Scientist: The target is a rosid ADP-ribosylation factor GTPase-activating protein, AGD12-like: MNNRAMELGRPGSGKRRLKDLLLLKDNRFCADCRAADPKWASANIGVFICLKCCGVHRSLGSHISKVLSVTLDEWNDDEIDAMIEVGGNSSANAIYEAYIPEGYSKPGPDATHEQRSKFIRLEMIK

The starting minibinder is: NEEAIRTAKELLRARYEEARRNGEDPDQPEILRDVYKELVRRFGHLSHRELRKILIEAKREVAAAQ

The two are predicted to dock like this:
């Protein structure tokens, strides 16, 4: 059994805890488009996302998606704990993508803003 | 809704026990999806947003009790 989740839950530096979360394989790719090495997050949804998908999330408003920068924002322990509690990008996607209608596909890393917006809005507005 | 939270915890505990018995990872995402869909089915009067919050709270509480 991997004890990484227990280590991530220990009290300590918020930056260290967040960095450790990003090292988990599940979080190495954007939750929405699979672009590598996401540097942004939606703290209330519990996902790590790339810059382009972050832009769409910001357009929804913080009451739907609270966007934070992994590198530039200060994260409190509650926000980090919330990310850990969700369990990573695949766990969040299992919940938020559960009711995506047939015929809609996730955007790729090179998708346009419109393609990203269409999918992300469908996922979040439910 | 306290009934929905109790139901979510009960469903999670049952699925976690089943996974452990079968040698499967209790953190597998499919468990969350399946419990979420069951909550939507039973508590259709609550919004999806409310049920997602309830599920994550239940997940946290089940983990803390272990």
């Amino acid at each position: 059994m991997n004890n990484r989740a227990m280590e991530l839950g220990r009290p300590g530096s918020g930056k260290r805890r967040l960095k450790d979360l990003l090292l988990l394989k599940d979080n190495r790719f954007c939750a929405d488009c699979r672009a590598a090495d996401p540097k942004w997050a939606s703290a209330n949804i519990g996902v790590f996302i790339c810059l382009k998908c972050c832009g769409v999330h910001r357009s929804l408003g913080s009451h739907i998606s609270k966007v934070l920068s992994v590198t530039l924002d200060e994260w409190n322990d509650d926000e980090i704990d919330a990310m850990i509690e969700v369990g990573g990008n695949s766990s969040a996607n299992a919940i938020y993508e559960a009711y995506i209608p047939e015929g809609y596909s996730k955007p790729g890393p090179d998708a346009t803003h419109e393609q990203r917006s269409k999918f992300i809005r469908l996922e979040m507005i439910k | 809704n306290e009934e929905a939270i109790r139901t979510a915890k009960e469903l999670l505990r049952a699925r976690y026990e089943e996974a452990r018995r079968n040698g499967e990872d209790p953190d597998q995402p499919e468990i969350l999806r399946d419990v979420y869909k069951e909550l939507v089915r039973r508590f259709g009067h609550l919004s999806h947003r409310e049920l997602r919050k309830i599920l994550i709270e239940a997940k946290r509480e089940v983990a803390a009790a272990q």

Colleague: All structures and outcomes here are computed by a prediction model, not measured.

Scientist: What do L55M and K59Q do in the first round?

Colleague: The design ranks far worse. Binder Met55 still rests against target Ile95, but Gln59 lacks lysine's hydrogen bond to the backbone of target Glu85, and binder Leu32 leaves Ile95. Either substitution could be responsible.

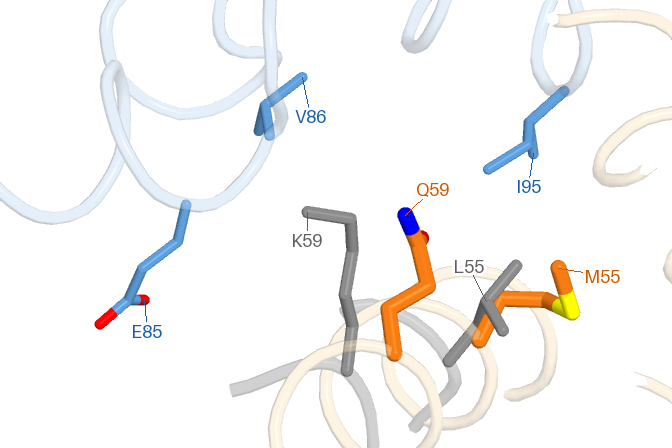
L55M and K59Q near target Glu85, Val86 and Ile95, with old side chains gray, new ones orange and target residues blue. Throughout, dashed lines are the polar contacts of just the one model drawn; the discussion ignores those that don't recur across predictions.

Scientist: And D27Y with R60F?

Colleague: Predicted affinity falls. Tyr27, in a binder loop, finds no steady partner. Phe60 still lies against target Glu85 but cannot form arginine's salt bridge, a possible cost that new contacts elsewhere do not offset.

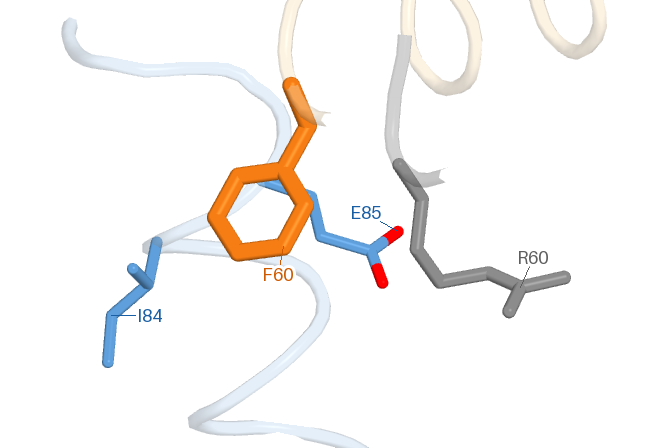
R60F beside target Ile84 and Glu85.

Scientist: What about R52K and K53E, in the binder's third helix?

Colleague: A predicted gain, and this becomes the incumbent. Lys52 keeps arginine's contacts with target Ile95 and Tyr96, but hydrogen-bonds to the target's Glu123 backbone instead of Tyr96. Glu53 only grazes the target. Binder Ile56 now reaches Ile95 and Tyr96, suggesting a closer fit.

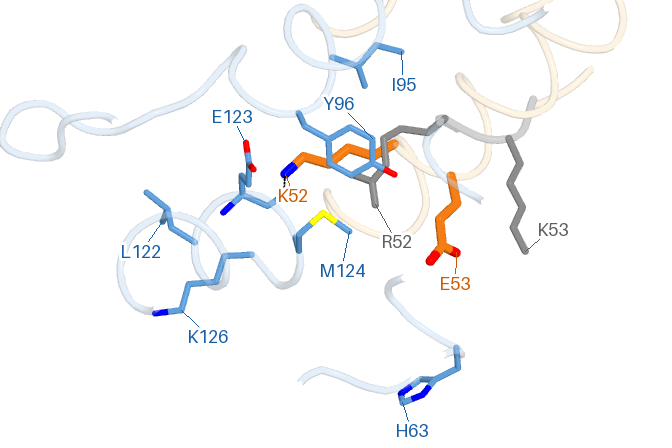
R52K and K53E with target His63, Ile95, Tyr96 and Glu123.

Scientist: Next, L55K on that incumbent?

Colleague: It ranks far worse, and no reliable pose emerges. Binder Leu55 sits against target Ile95, where burying a charge is probably costly.

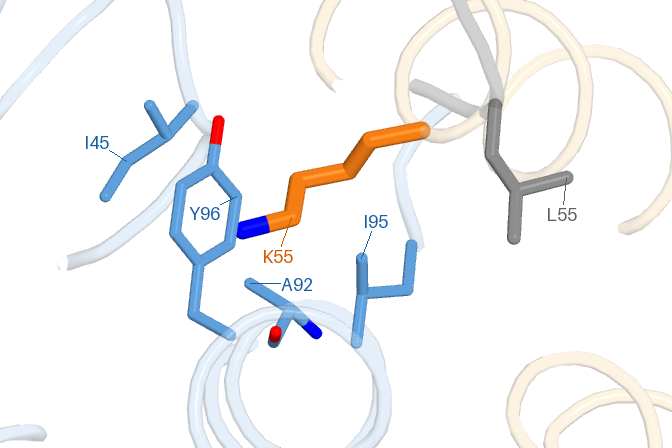
L55K laid onto the earlier pose, near target Ile45, Ala92, Ile95 and Tyr96.

Scientist: What if K52R restores the arginine?

Colleague: A large predicted loss. The bond to target Glu123 disappears, and binder Ile56 loses target Ile95 and Tyr96. Charge is unchanged, so lysine's slimmer tip seems to matter, at least with binder Glu53 alongside.

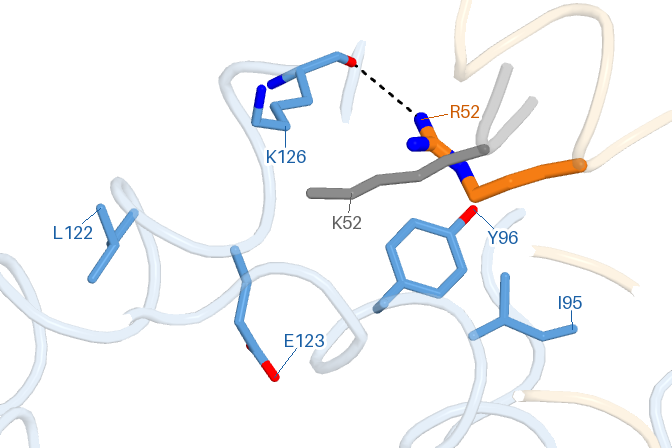
K52R near target Ile95, Tyr96 and Glu123.

Scientist: How does R33E fare, in the second helix?

Colleague: Predicted affinity is lower. Arginine leans on target Ala94, whereas glutamate only brushes Ala94 and Ala98. A shorter, acidic side chain may suit this small nonpolar patch poorly.

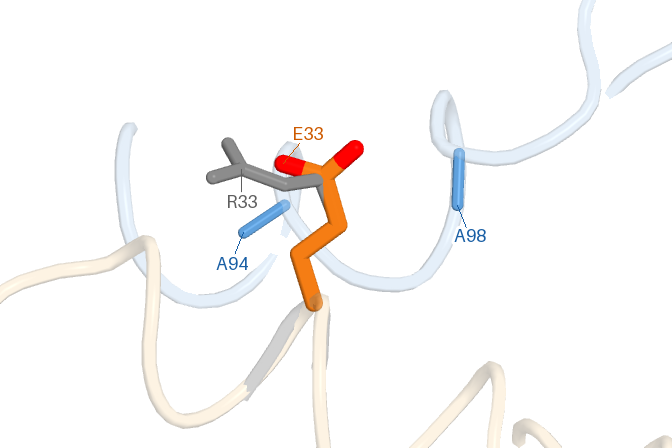
R33E beside target Ala94 and Ala98.

Scientist: And E53A together with K59S?

Colleague: Far inferior by the score. Binder position 53 has little contact either way. Ser59 gives up lysine's bond to the target's Glu85 backbone and its contact with Val86. That lost reach is the likelier cause, though it is not isolated.

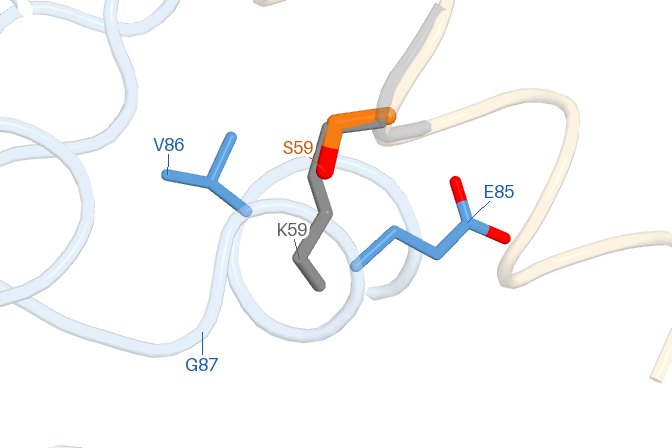
K59S near target Glu85, Val86 and Gly87.

Scientist: What comes of Y36F and A64V?

Colleague: The ranking hardly moves, so the incumbent stays. Phe36 covers target Ile95, Ala98 and Tyr99 as tyrosine does, suggesting the hydroxyl is dispensable. Val64 adds contact with target Glu85 to no evident benefit.

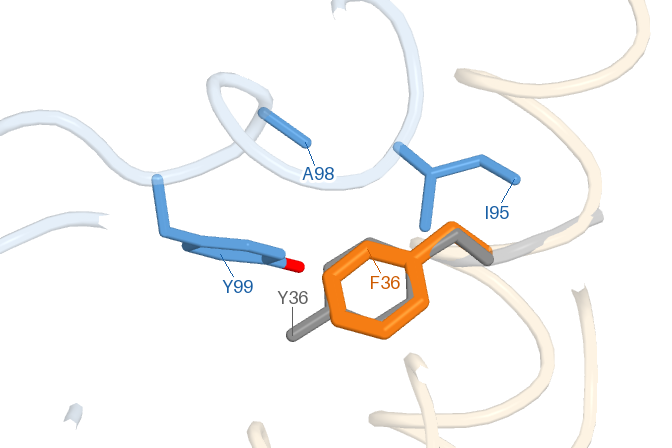
Y36F against target Ile95, Ala98 and Tyr99.

Scientist: D27N with P29A?

Colleague: The pair ranks worse. Asn27 skims target Ser91 just as aspartate does, while Ala29 loses proline's firm contact with target Ser90. Proline may also help shape the start of the binder's second helix.

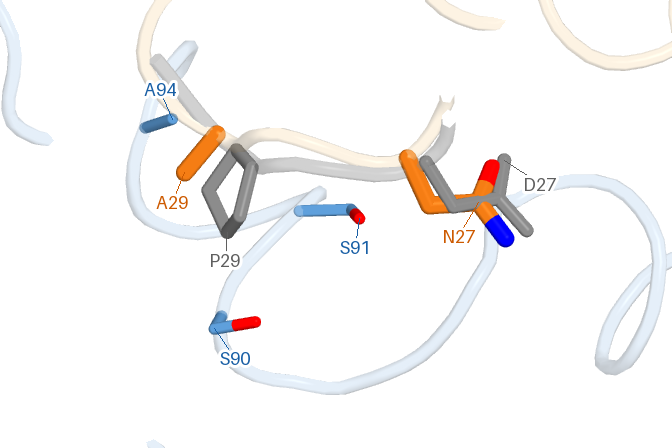
D27N and P29A near target Ser90, Ser91 and Ala94.

Scientist: How about H48E and K52Q?

Colleague: Predicted affinity falls sharply. Glu48 has less contact with target Tyr99 than histidine does. Gln52 still meets target Ile95 and Tyr96 but, like arginine, misses the Glu123 backbone, which again points toward lysine.

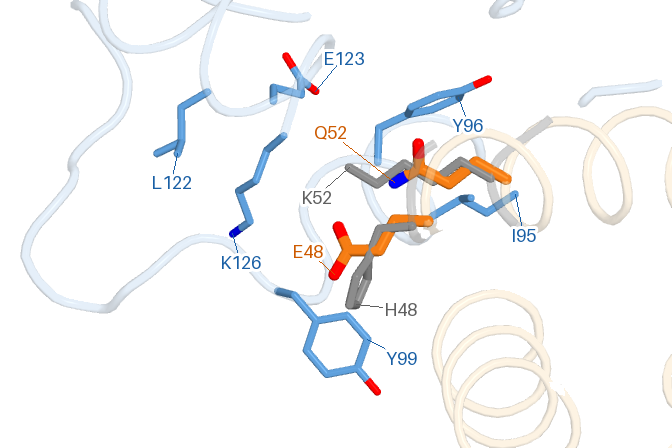
H48E and K52Q near target Ile95, Tyr96, Tyr99 and Glu123.

Scientist: And H48E paired with Y36L?

Colleague: Predicted affinity rises, and both substitutions join the incumbent. Leu36 keeps target Ile95 and Tyr99 while releasing Ala98, and Glu48 now nestles against Tyr99. Binder Lys52 adds a bond to the target's Tyr96 backbone. The smaller leucine may let the helices settle, but the credit cannot be divided.

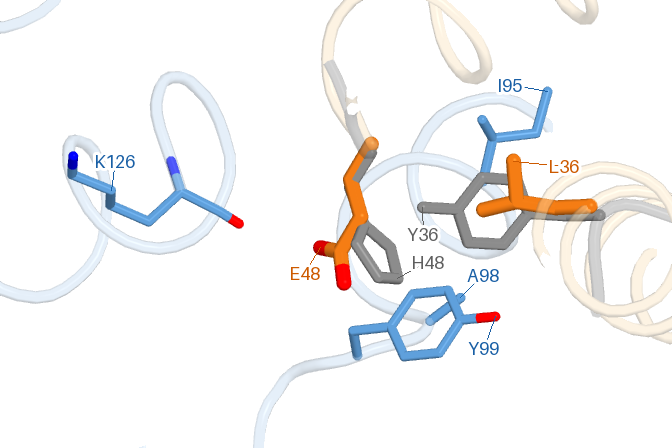
Y36L and H48E with target Ile95, Ala98, Tyr99 and Lys126.

Scientist: What happens with E48W and R60H?

Colleague: The design is far inferior by the score, with no dependable pose. Tryptophan may crowd target Tyr99, and histidine may fall short of arginine's span across target Ala82, Glu85 and Val86. Both explanations are tentative.

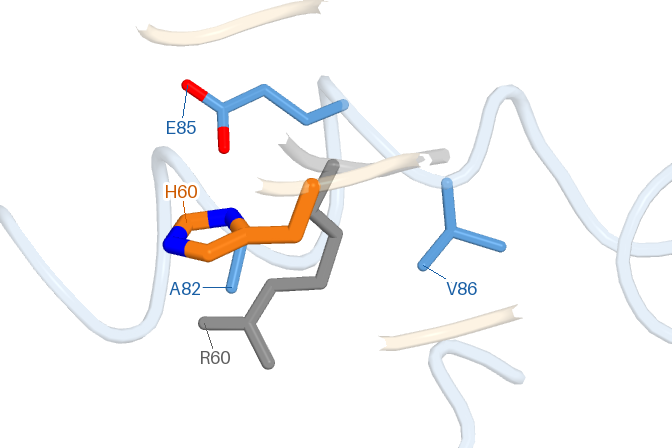
R60H near target Ala82, Glu85 and Val86.

Scientist: V40A and E48P?

Colleague: Predicted affinity holds about level, and neither is kept. Ala40 largely withdraws from target Tyr99, while Pro48 stays against it. Binder Lys52 picks up Tyr99 and trades its backbone bond to target Tyr96 for one to Lys126, perhaps compensating.

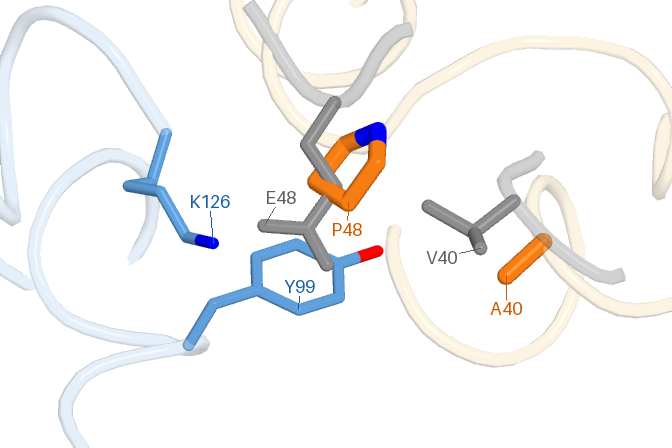
V40A and E48P near target Tyr99 and Lys126.

Scientist: What does R33T do?

Colleague: It ranks better and becomes the incumbent. Arginine by now only grazes target Ala94 and Ala98, whereas threonine hydrogen-bonds to the Ala94 backbone. A short hydroxyl side chain can donate a bond that charged glutamate cannot, which plausibly explains the difference.

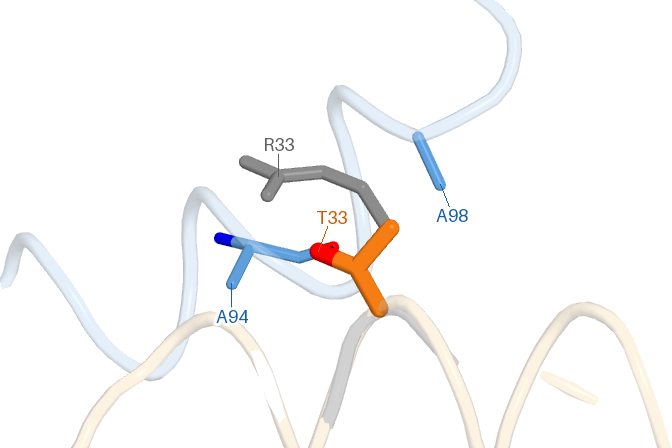
R33T beside target Ala94 and Ala98.

Scientist: And D27N with A63S?

Colleague: No real change in rank, so the incumbent stands. Ser63 retains alanine's contact with target Glu85 and adds a bond to its backbone, while Asn27 remains peripheral. An extra hydrogen bond may merely replace one to water.

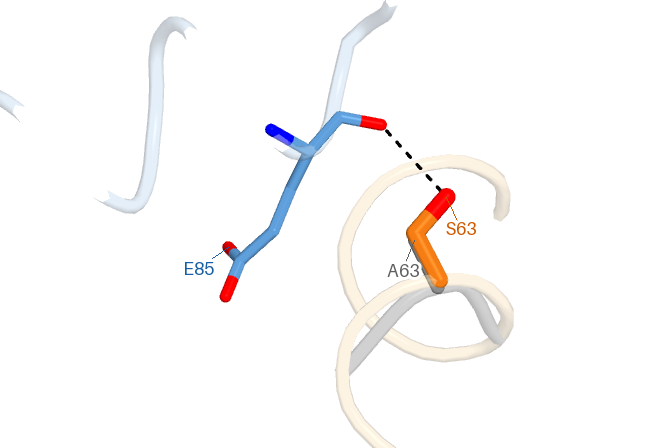
A63S beside target Glu85.

Scientist: Suppose A63S comes with S47E?

Colleague: Again about equal by the score, and not carried forward. Ser63 makes the same bond, and binder loop position 47 has no lasting contact either way. Binder Arg60 exchanges its salt bridge with target Glu85 for backbone bonds to target Ala43, Asn44 and Ala82, so that bridge seems replaceable.

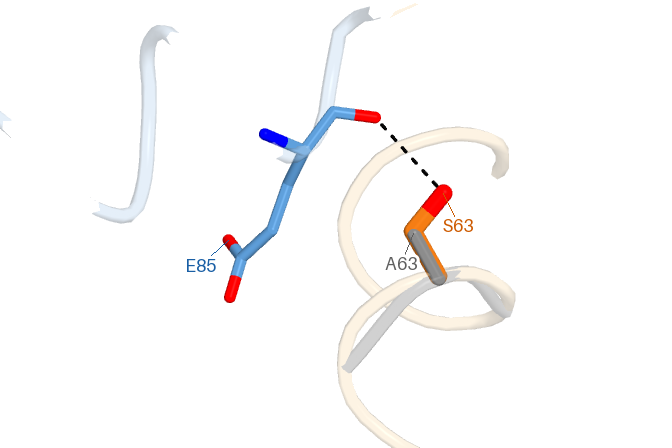
A63S, from the variant with S47E, beside target Glu85.

Scientist: What about D27N plus S47E?

Colleague: Predicted affinity is essentially unchanged, and the incumbent remains. Neither loop residue holds the target steadily. The backbone bond between binder Arg49 and target Lys126 disappears without apparent cost.

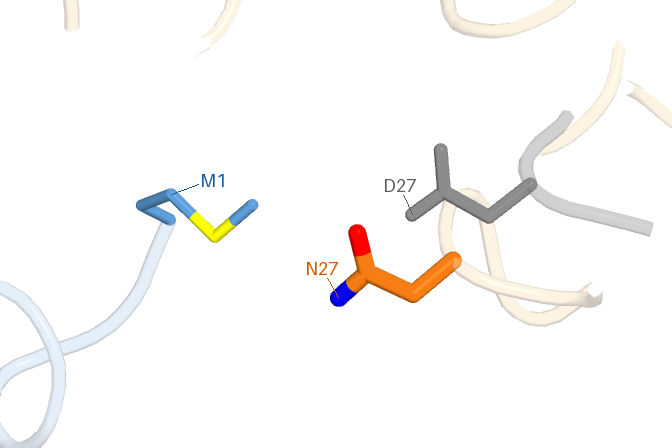
D27N shown with target Met1.

Scientist: And L32W?

Colleague: A large predicted loss. Tryptophan keeps leucine's contacts with target Ser91 and Ile95 and adds Ala94, but binder Pro29 leaves target Ser90 and binder Lys59 loses its bond to Glu85. The bulky ring probably wedges the surfaces apart.

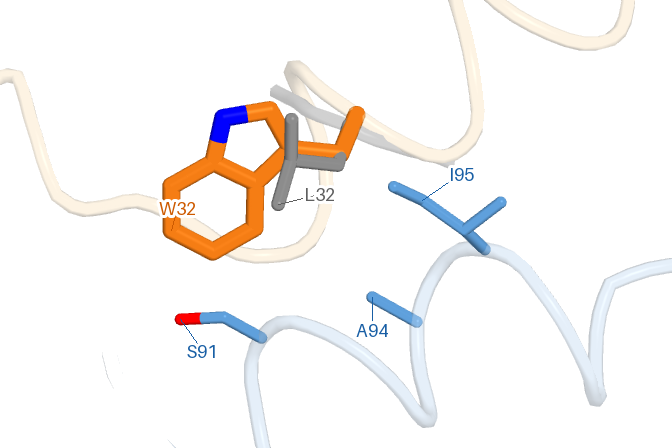
L32W against target Ser91, Ala94 and Ile95.

Scientist: Which design is best overall?

Colleague: The one carrying R33T, Y36L, H48E, R52K and K53E. It ranks far better than the start, with a confidently predicted interface: NEEAIRTAKELLRARYEEARRNGEDPDQPEILTDVLKELVRRFGHLSERELKEILIEAKREVAAAQ

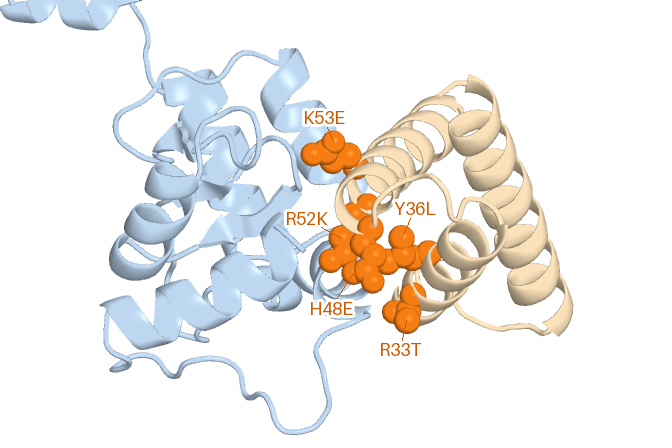
The final complex, with the target pale blue, the binder pale orange and side chains that differ from the start as orange spheres.

Scientist: So what does this target want from a binder?

Colleague: The predictions favor moderately sized hydrophobic side chains around target Ile95, supplied by binder Leu32, Leu36, Leu55 and Ile56. Target Tyr99 meets binder positions 36, 37, 40 and 48, with some latitude at 40 and 48.

Around that core, they favor donors that reach the target's backbone: binder Thr33 to Ala94, Lys52 to Tyr96 and Glu123, and Lys59 to Glu85. Binder Arg60 beside target Glu85 and Pro29 beside target Ser90 look worth keeping, although the evidence for these and Lys59 comes from paired substitutions.

On the binder, they disfavor tryptophan at 32, lysine at 55, glutamate at 33 and arginine at 52, and probably glutamine at 52, shorter residues at 59 and rings at 60. The substitutions tried at 27, 47, 63 and 64 show no predicted benefit.